Changing a nanobody against a PTS IIA component

The target is the IIA component of a mannose/fructose/sorbose family PTS system from Erysipelotrichales.

Target sequence: MNMEIIIMGHGHFASGLYSTLELIGGEQEHVAWIDFTEDKDMDGLLEELKETADKMSECDNVLIACDLDGGTPYKTALLYSMQHQDVEIVSGISFPFLLELSLTRDMVDDMDTLLETTMNSARTAMKRFDLSQMGM

Starting nanobody, numbered sequentially rather than by an antibody scheme: QVQLVESGGGLVQPGGSLRLSCVASGFFGMVLGQNWFRQAPGKEREFVAGVVIVSGNTYYADSVKGRFTVSRDDAKNTVYLQMNSLKPEDTGVYYCKRRYALRNGELWGQGTQVTVSS

In silico complex, binder last:
């Protein structure tokens, strides 16, 4: 699937996750980030989102990956999706979600399958350390 | 020297089965994923199936879902492609590709021929 990924969150959530993605996953095509810092408002954030998406207009689909459900980045993504087609929005993302998606988005053509698998993988990646798993 | 070597290809009748192996030798770093591609004569190379190593998730092209299964043996540094209910359309050269972390790029094997014919 030809998809661009736009990471958007409060403070430096987006730039922080992008830096880890670039370190571990290498150079990233069609991946961008937008930080919602204290100097911005929702109108400014929406314009930045529009400009960012326009730079990658060769992609058929846009996925906007947000830090928090119901936060300003999420609401901005929702408003953008009302004005544009082929937009997906995911919130509560983690680095395992982003890594899985970046490795697999070009290999899966069904959006529901791609997102369901990636989200489920991300949920199971959150683990509490358990000594009973060490070499029994 | 890191190498990927495919094996297990051959001639098989429609409806038959083959198991391809991709053995990696040497050390090169953390592996992100390992995928199978195929190329039929006169066609572009296409994705078949793969595994993301960190998550263990497997992914399949629509044309092979339910017939092909990816598995792995980490002790042998090997990834397998079990191919069942083979069709003439599955004919081609099958390549394994390994993607490495930390800008270490990708590595391709030299391929193994699969021919499905009466």
């Amino acid at each position: 699937m030809n998809m661009e990924i736009i990471i958007m969150g409060h403070g430096h959530f987006a730039s922080g996750l992008y830096s880890t993605l670039e370190l571990i996953g290498g150079e990233q095509e069609h991946v961008a980030w937008i930080d919602f810092t204290e100097d911005k408002d929702m109108d400014g954030l929406l314009e930045e989102l529009k400009e960012t998406a326009d730079k990658m207009s060769e992609c058929d689909n846009v996925l906007i990956a947000c830090d928090l459900d119901g936060g300003t980045p999420y609401k901005t993504a929702l408003l953008y999706s009302m004005q544009h087609q082929d937009v997906e929005i995911v919130s509560g993302i983690s680095f395992p979600f982003l890594l899985e998606l970046s490795l697999t988005r070009d290999m899966v053509d069904d959006m529901d399958t791609l997102l369901e698998t990636t989200m489920n993988s991300a949920r199971t990646a959150m683990k509490r350390f358990d000594l009973s798993q060490m070499g029994m | 020297q890191v190498q990927l070597v495919e094996s297990g290809g051959g001639l098989v009748q429609p409806g038959g089965s083959l198991r391809l192996s991709c053995v990696a030798s040497g050390f090169f770093g953390m592996v992100l994923g390992q995928n199978w591609f195929r190329q039929a004569p006169g066609k572009e190379r296409e994705f078949v199936a793969g595994v993301v190593i960190v998550s263990g998730n497997t992914y399949y092209a629509d044309s092979v879902k339910g017939r092909f299964t990816v598995s792995r043996d980490d002790a042998k540094n090997t990834v397998y492609l079990q191919m069942n209910s083979l069709k003439p359309e599955d004919t081609g050269v099958y390549y394994c590709k390994r993607r490495y972390a930390l800008r270490n790029g990708e590595l391709w094997g030299q391929g193994t021929q699969v021919t499905v014919s009466s």

All structures and binding outcomes here come from computation, not from experiment.

What do the changes F28G/N57T/L102P do to the starting nanobody, the first template?

Prediction: Predicted affinity falls, and the template stays as it is. In CDR2, the binder's N57 hydrogen-bonds to target E100 and S121, whereas threonine keeps only the bond to S121. In CDR3, L102 rests against target L23 and makes a backbone hydrogen bond with target I24. Proline, which has no backbone NH, only grazes these two residues. Position 28 has no lasting contact in either form. Both loops give up interactions, but this trial cannot show which loss matters, if either does.

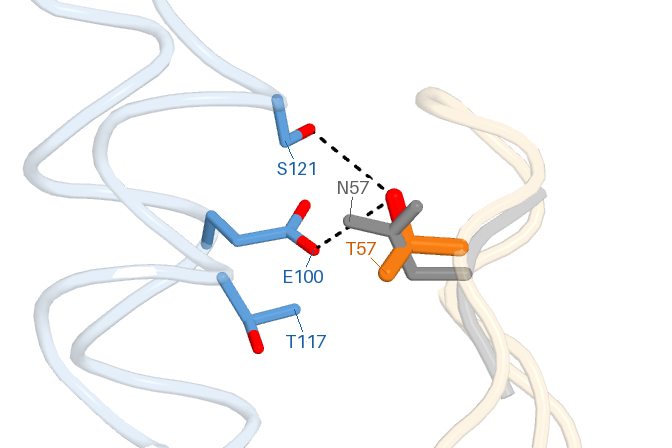
N57T beside target E100, T117 and S121, with the old side chain in gray, the new one in orange and the target's residues in blue. Here and below, any dashes link polar atoms that lie close in one sampled model; some don't hold up in repeat predictions, and the text doesn't count them.

What happens with L32Q in CDR1?

Prediction: Predicted affinity falls sharply, and the change is dropped. The binder's L32 sits against target I24 and L103, two hydrophobic side chains. With glutamine, the nanobody cannot be placed reliably on the target, so there are no new contacts to read. Since this is the only change, position 32 is responsible. A likely reason is that a polar amide is costly to bury among side chains that offer it no hydrogen bonds.

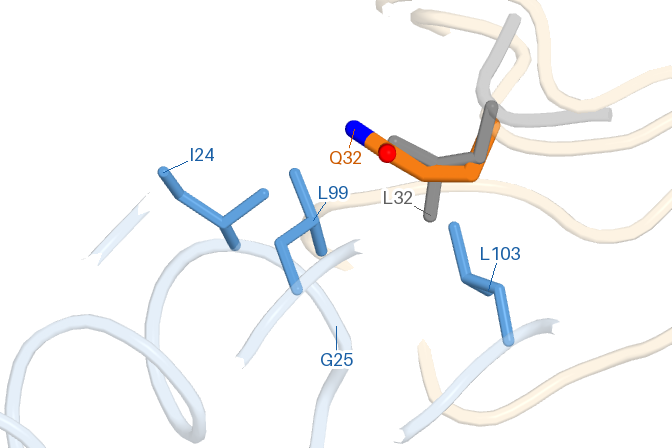
L32Q with target I24, G25, L99 and L103.

How does the neighbouring change G33L fare?

Prediction: Predicted affinity rises, and G33L joins the template. Glycine has no side chain and makes no steady contact here, while leucine reaches target M107. Around it, binder Y59 gains contact with M107 and binder L102 packs against target I24, though binder N35 leaves M107 and binder V52 leaves target L103. The benefit probably comes from giving the flexible, nonpolar methionine a hydrophobic partner.

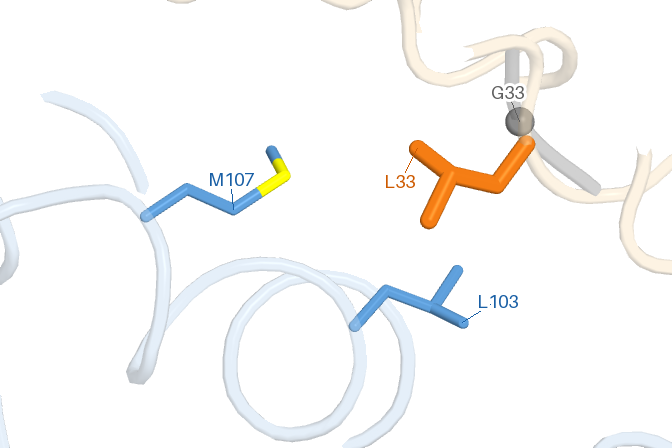
G33L with target L103 and M107.

What follows from L32F/S55G/Y59F/L102F, spread over all three CDRs?

Prediction: There is a large fall in predicted affinity, so the template is kept. No dependable bound structure emerges, leaving only the old contacts as a guide. The binder's S55 and Y59 both hydrogen-bond to target E100, and the changes remove both hydroxyl groups. Bulkier rings also replace binder L32, which lies against target I24 and L103, and binder L102, which lies against target L23 and I24. Lost bonds, crowding or both could be the cause.

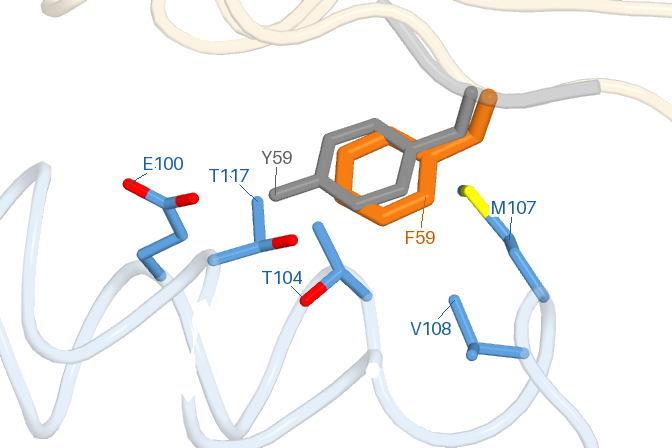
Y59F among target E100, T104, M107, V108 and T117.

And what of L32F/S55G/R103N?

Prediction: Again predicted affinity falls steeply, and nothing is carried forward. The nanobody's position on the target is uncertain here too. Binder Y59 and L102 are intact, but asparagine cannot make the salt bridge that binder R103 forms with target E22. This trial shares L32F and S55G with the previous one, which casts suspicion on the larger ring near target I24 and L103 and on the missing hydroxyl near target E100. Neither change is tested alone.

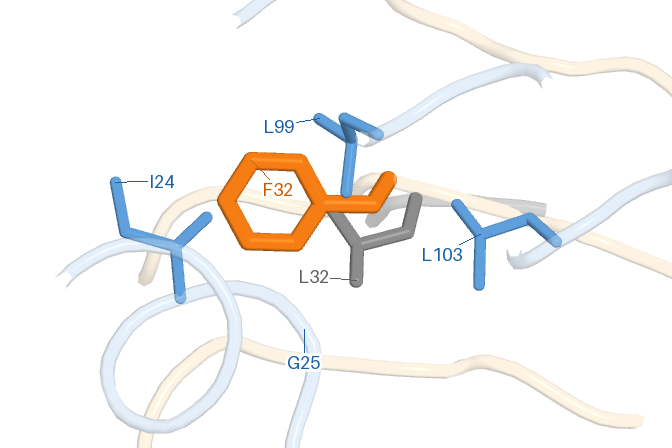
L32F with target I24, G25, L99 and L103.

How does the design respond to V54F/L102P/N104G?

Prediction: Predicted affinity rises, and all three changes enter the template. In CDR2, V54 has no lasting contact, but phenylalanine reaches target L99, E100 and L103, laying a broad nonpolar ring on that helix.

CDR3 also changes its hold. P102 loses the leucine's packing and its backbone bond to target I24, but G104 now makes a backbone bond with I24, and binder R103 makes such bonds with target L23 and I24. Glycine's flexibility may allow this arrangement. The salt bridge to target E22 goes, as does the contact of binder L32 with target L103. The new ring and the new backbone bonds are both plausible contributors, and their shares cannot be separated.

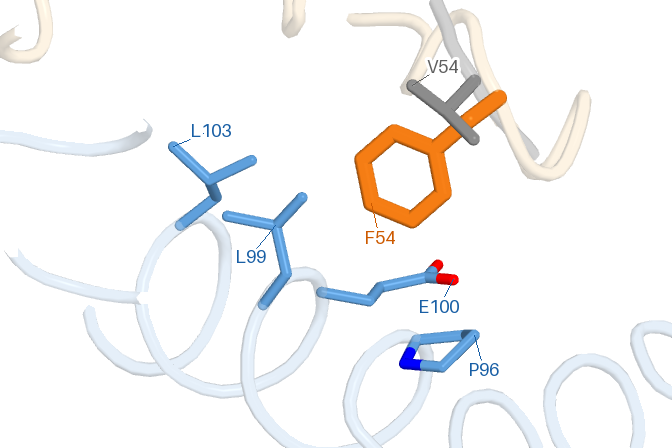
V54F with target P96, L99, E100 and L103.

What does A101L in CDR3 do?

Prediction: The predicted affinity falls, so alanine stays. Both side chains lie against target I24, and the larger one finds no further partner. The contacts do not explain the fall, although leucine may fit less comfortably in a space that suits a methyl group.

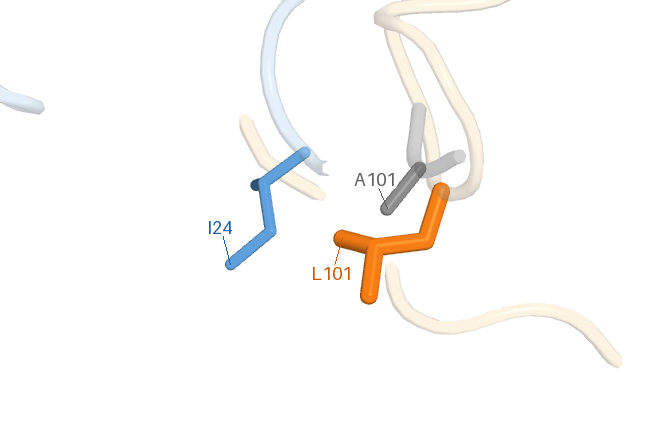
A101L next to target I24.

What is the effect of adding a methyl group with G104A?

Prediction: It brings a fall in predicted affinity, and the template keeps glycine. Alanine preserves the backbone bond to target I24 and even adds contact with target G25. However, binder R99 loses its hydrogen bond to the G25 backbone, and binder A101 comes off I24. Even a small side chain at position 104 appears to disturb how the rest of the loop sits.

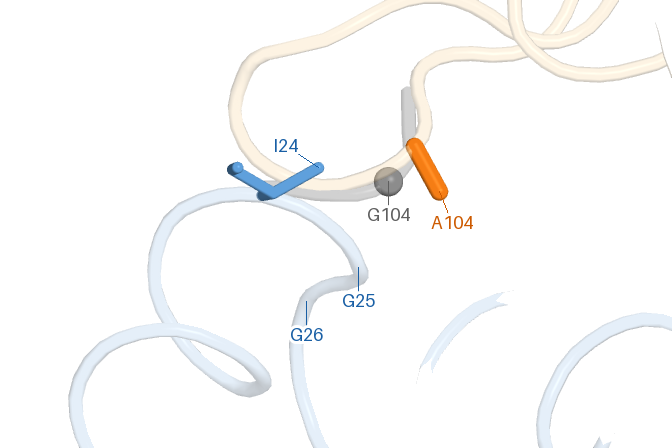
G104A with target I24, G25 and G26.

Where does F28D/Q34M/R103G leave the design?

Prediction: Predicted affinity is about the same, and the template is not replaced. Binder positions 28 and 34 have no steady contact before or after. Glycine at 103 gives up the arginine's packing against target L23 but keeps both backbone bonds, to target L23 and I24. Binder F54 also loses touch with target L103. The result suggests that binder position 103 works mainly through its backbone.

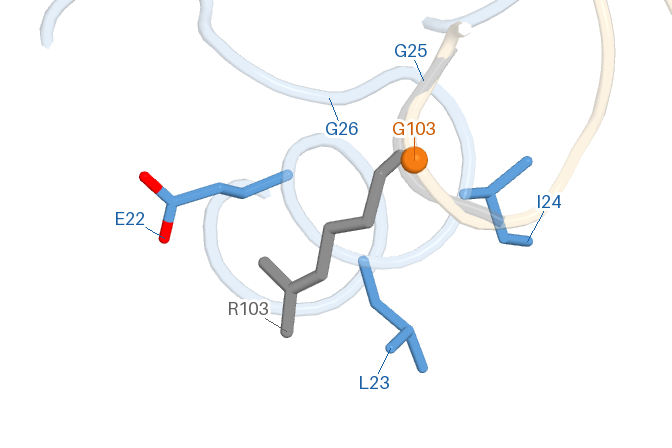
R103G alongside target E22, L23, I24, G25 and G26.

What comes of L32R/R99Y/A101G?

Prediction: Predicted affinity falls a long way, and the changes are discarded. Binder R32 trades the leucine's packing against target I24 for hydrogen bonds to the backbone of I24 and G25, and it touches target G25 and L103. Tyrosine at 99 loses the arginine's bond to G25, and glycine at 101 loses contact with I24. CDR2 loosens too: F54 comes off target E100 and L103, and N57 no longer packs against E100. A charge on a hydrophobic patch may cost more than its new bonds return, in keeping with L32Q, but the other two changes could share the blame.

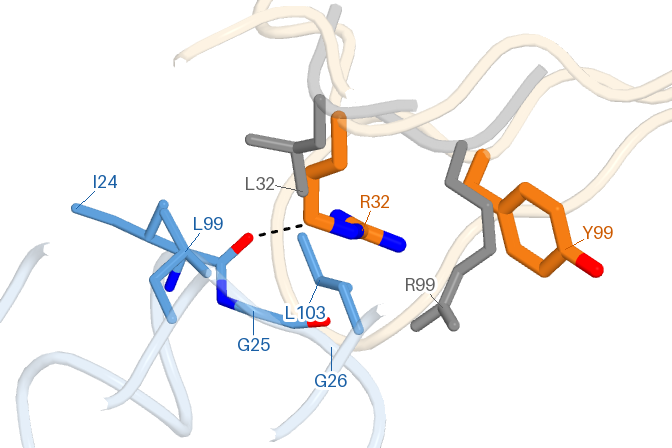
L32R and R99Y with target I24, G25, G26, L99 and L103.

How do three adjacent CDR3 changes, Y100N/A101G/P102I, turn out?

Prediction: Together they make predicted affinity fall, and the template stands. Binder Y100 only brushes target I24, and asparagine has no steady contact. Removing the methyl group at 101 reduces its packing against I24 to a light touch. I102 has a backbone NH again and bonds with I24, but binder R103 loses its backbone bond to target L23. Further away, binder L32 regains target L103, binder F54 exchanges L103 for target P96, and binder N57 stops packing against target E100. A poorer fit around target L23 and I24 is one possible reading of these mixed shifts.

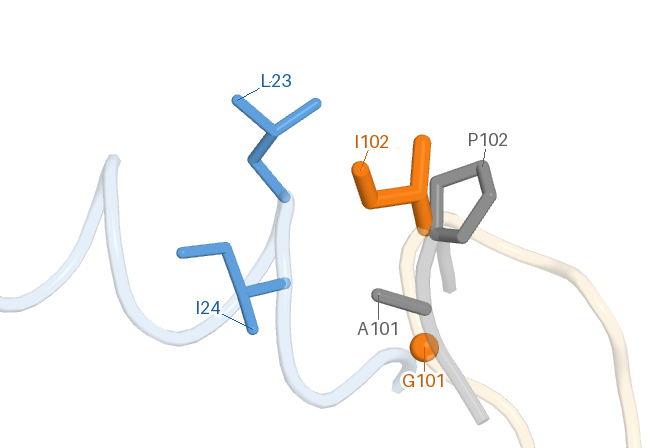
P102I and A101G with target L23 and I24.

What if CDR2 takes on a negative charge through N57D?

Prediction: Predicted affinity holds roughly level, and the template retains N57. Aspartate keeps the hydrogen bond to target S121 and the packing against target E100 and T117. It loses the bond to E100 and puts a like charge near that glutamate. This would ordinarily be unfavorable, and the contacts do not show why it is tolerated. In this template, at least, the bond from binder position 57 to E100 seems dispensable.

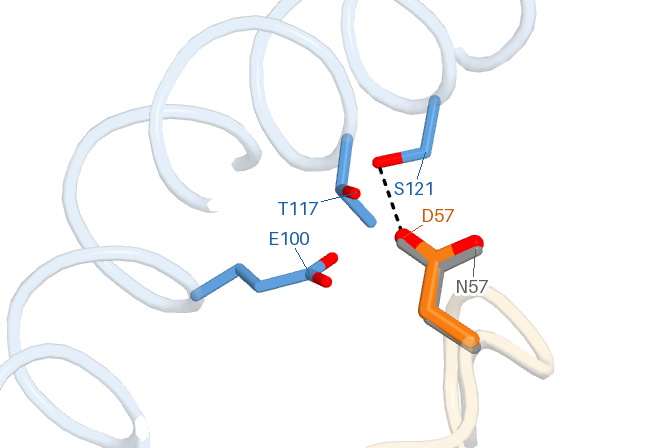
N57D with target E100, T117 and S121.

What is the outcome of I53P/R99I/R103G/G105I?

Prediction: Predicted affinity rises, and this variant becomes the template. Binder I99 gives up the arginine's bond to target G25 and only skims target L103. Binder G103 keeps the backbone bonds to target L23 and I24, while P53 and I105, like the residues they replace, make no steady contact. Elsewhere, binder L32 regains target L103 as F54 loses it, and binder N57 adds a bond to the backbone of target T117. The effect may be indirect, through loop shape, and no single change can be credited.

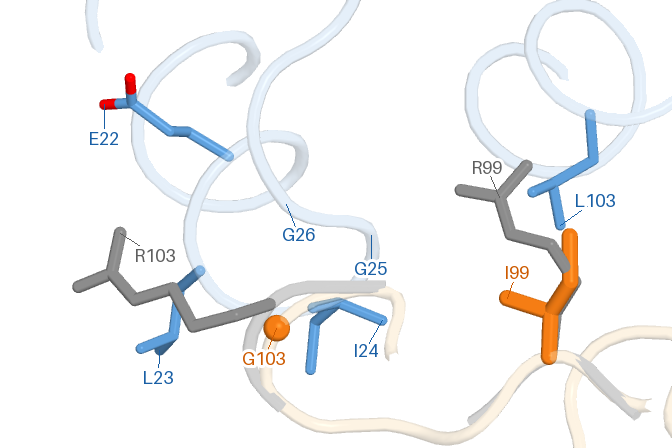
R103G and R99I with target E22, L23, I24, G25, G26 and L103.

What happens with L33I/Y59G/G103R/G104Y?

Prediction: Predicted affinity falls heavily, leaving the template unchanged. Binder Y59 hydrogen-bonds to target E100 and lies across target T104, M107, V108 and T117, whereas glycine retains only a faint touch on M107. In CDR3, Y104 contacts target G25 but loses the backbone bond to target I24, and R103 bonds only to target L23. Binder I33 still covers M107 and adds target L103. Binder V52 moves from E100 to L103, and binder N57 loses its hold on T117. Removing the tyrosine at 59 and weakening the backbone pairing are both likely costs.

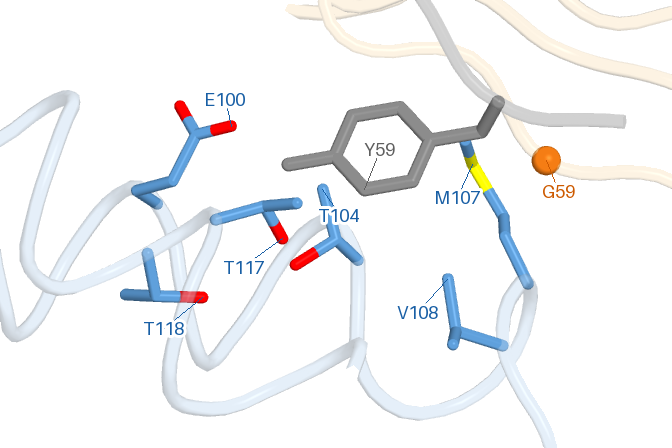
Y59G among target E100, T104, M107, V108, T117 and T118.

How does F54I/Y59K/A101P compare with the template?

Prediction: The fall in predicted affinity is large, and the changes are not kept. Isoleucine at 54 loses the ring's contacts with target L99 and E100. Lysine at 59 still lies along target T104, M107 and V108 and hydrogen-bonds to target T117, but despite its opposite charge it makes no bond to E100. Binder P101 scarcely reaches target I24, and binder N57 stops packing against T117. Losing both aromatic rings plausibly matters, though the proline may contribute as well.

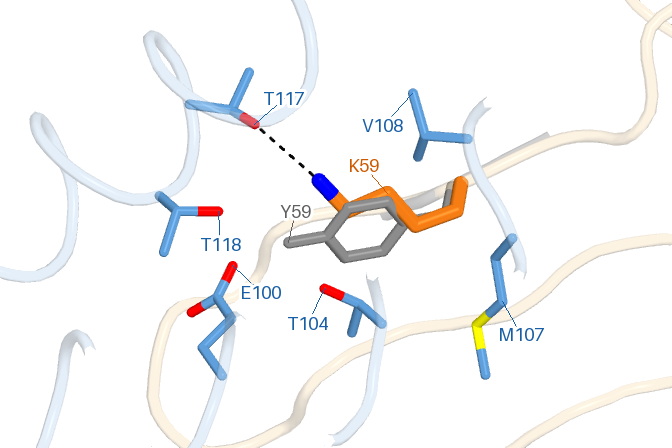
Y59K among target E100, T104, M107, V108, T117 and T118.

Which design comes out best overall?

It is the template carrying G33L/I53P/V54F/R99I/L102P/R103G/N104G/G105I. Its predicted affinity is far above that of the starting nanobody, and its interface is modelled with confidence.

Final sequence: QVQLVESGGGLVQPGGSLRLSCVASGFFGMVLLQNWFRQAPGKEREFVAGVVPFSGNTYYADSVKGRFTVSRDDAKNTVYLQMNSLKPEDTGVYYCKRIYAPGGIELWGQGTQVTVSS

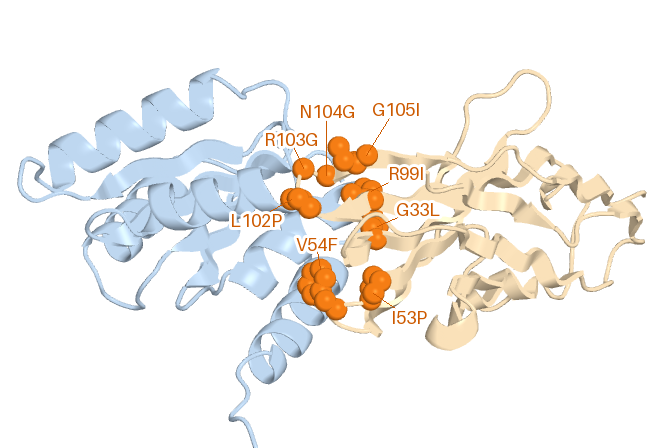
The whole final complex, with the target in pale blue, the binder in pale orange and the side chains that differ from the start as orange spheres.

What does this target want from a binder?

The predictions favor aliphatic side chains in CDR1: leucine at 32 against target I24 and L103, and leucine at 33 against target M107, which binder N35 and F47 also touch. Single changes support both choices. In CDR2 they favor aromatic rings, with F54 on target L99 and E100 and Y59 spanning target T104, M107, V108 and T117, although this evidence comes from combined changes. Binder S55, N57 and Y59 supply hydrogen bonds to target E100, and position 57, which also bonds to target S121, tolerates aspartate.

In CDR3 they favor a small alanine at 101 against target I24 and backbone hydrogen bonds from binder positions 103 and 104 to the target's L23 and I24 stretch. Arginine or glycine can serve at 103, while 104 does best with glycine. The predictions argue against a polar residue at binder position 32, a larger side chain at 101 and even a methyl group at 104. Less directly, they also discourage a charged or aromatic residue at 32 and removing the rings or hydroxyl groups that CDR2 places around target E100.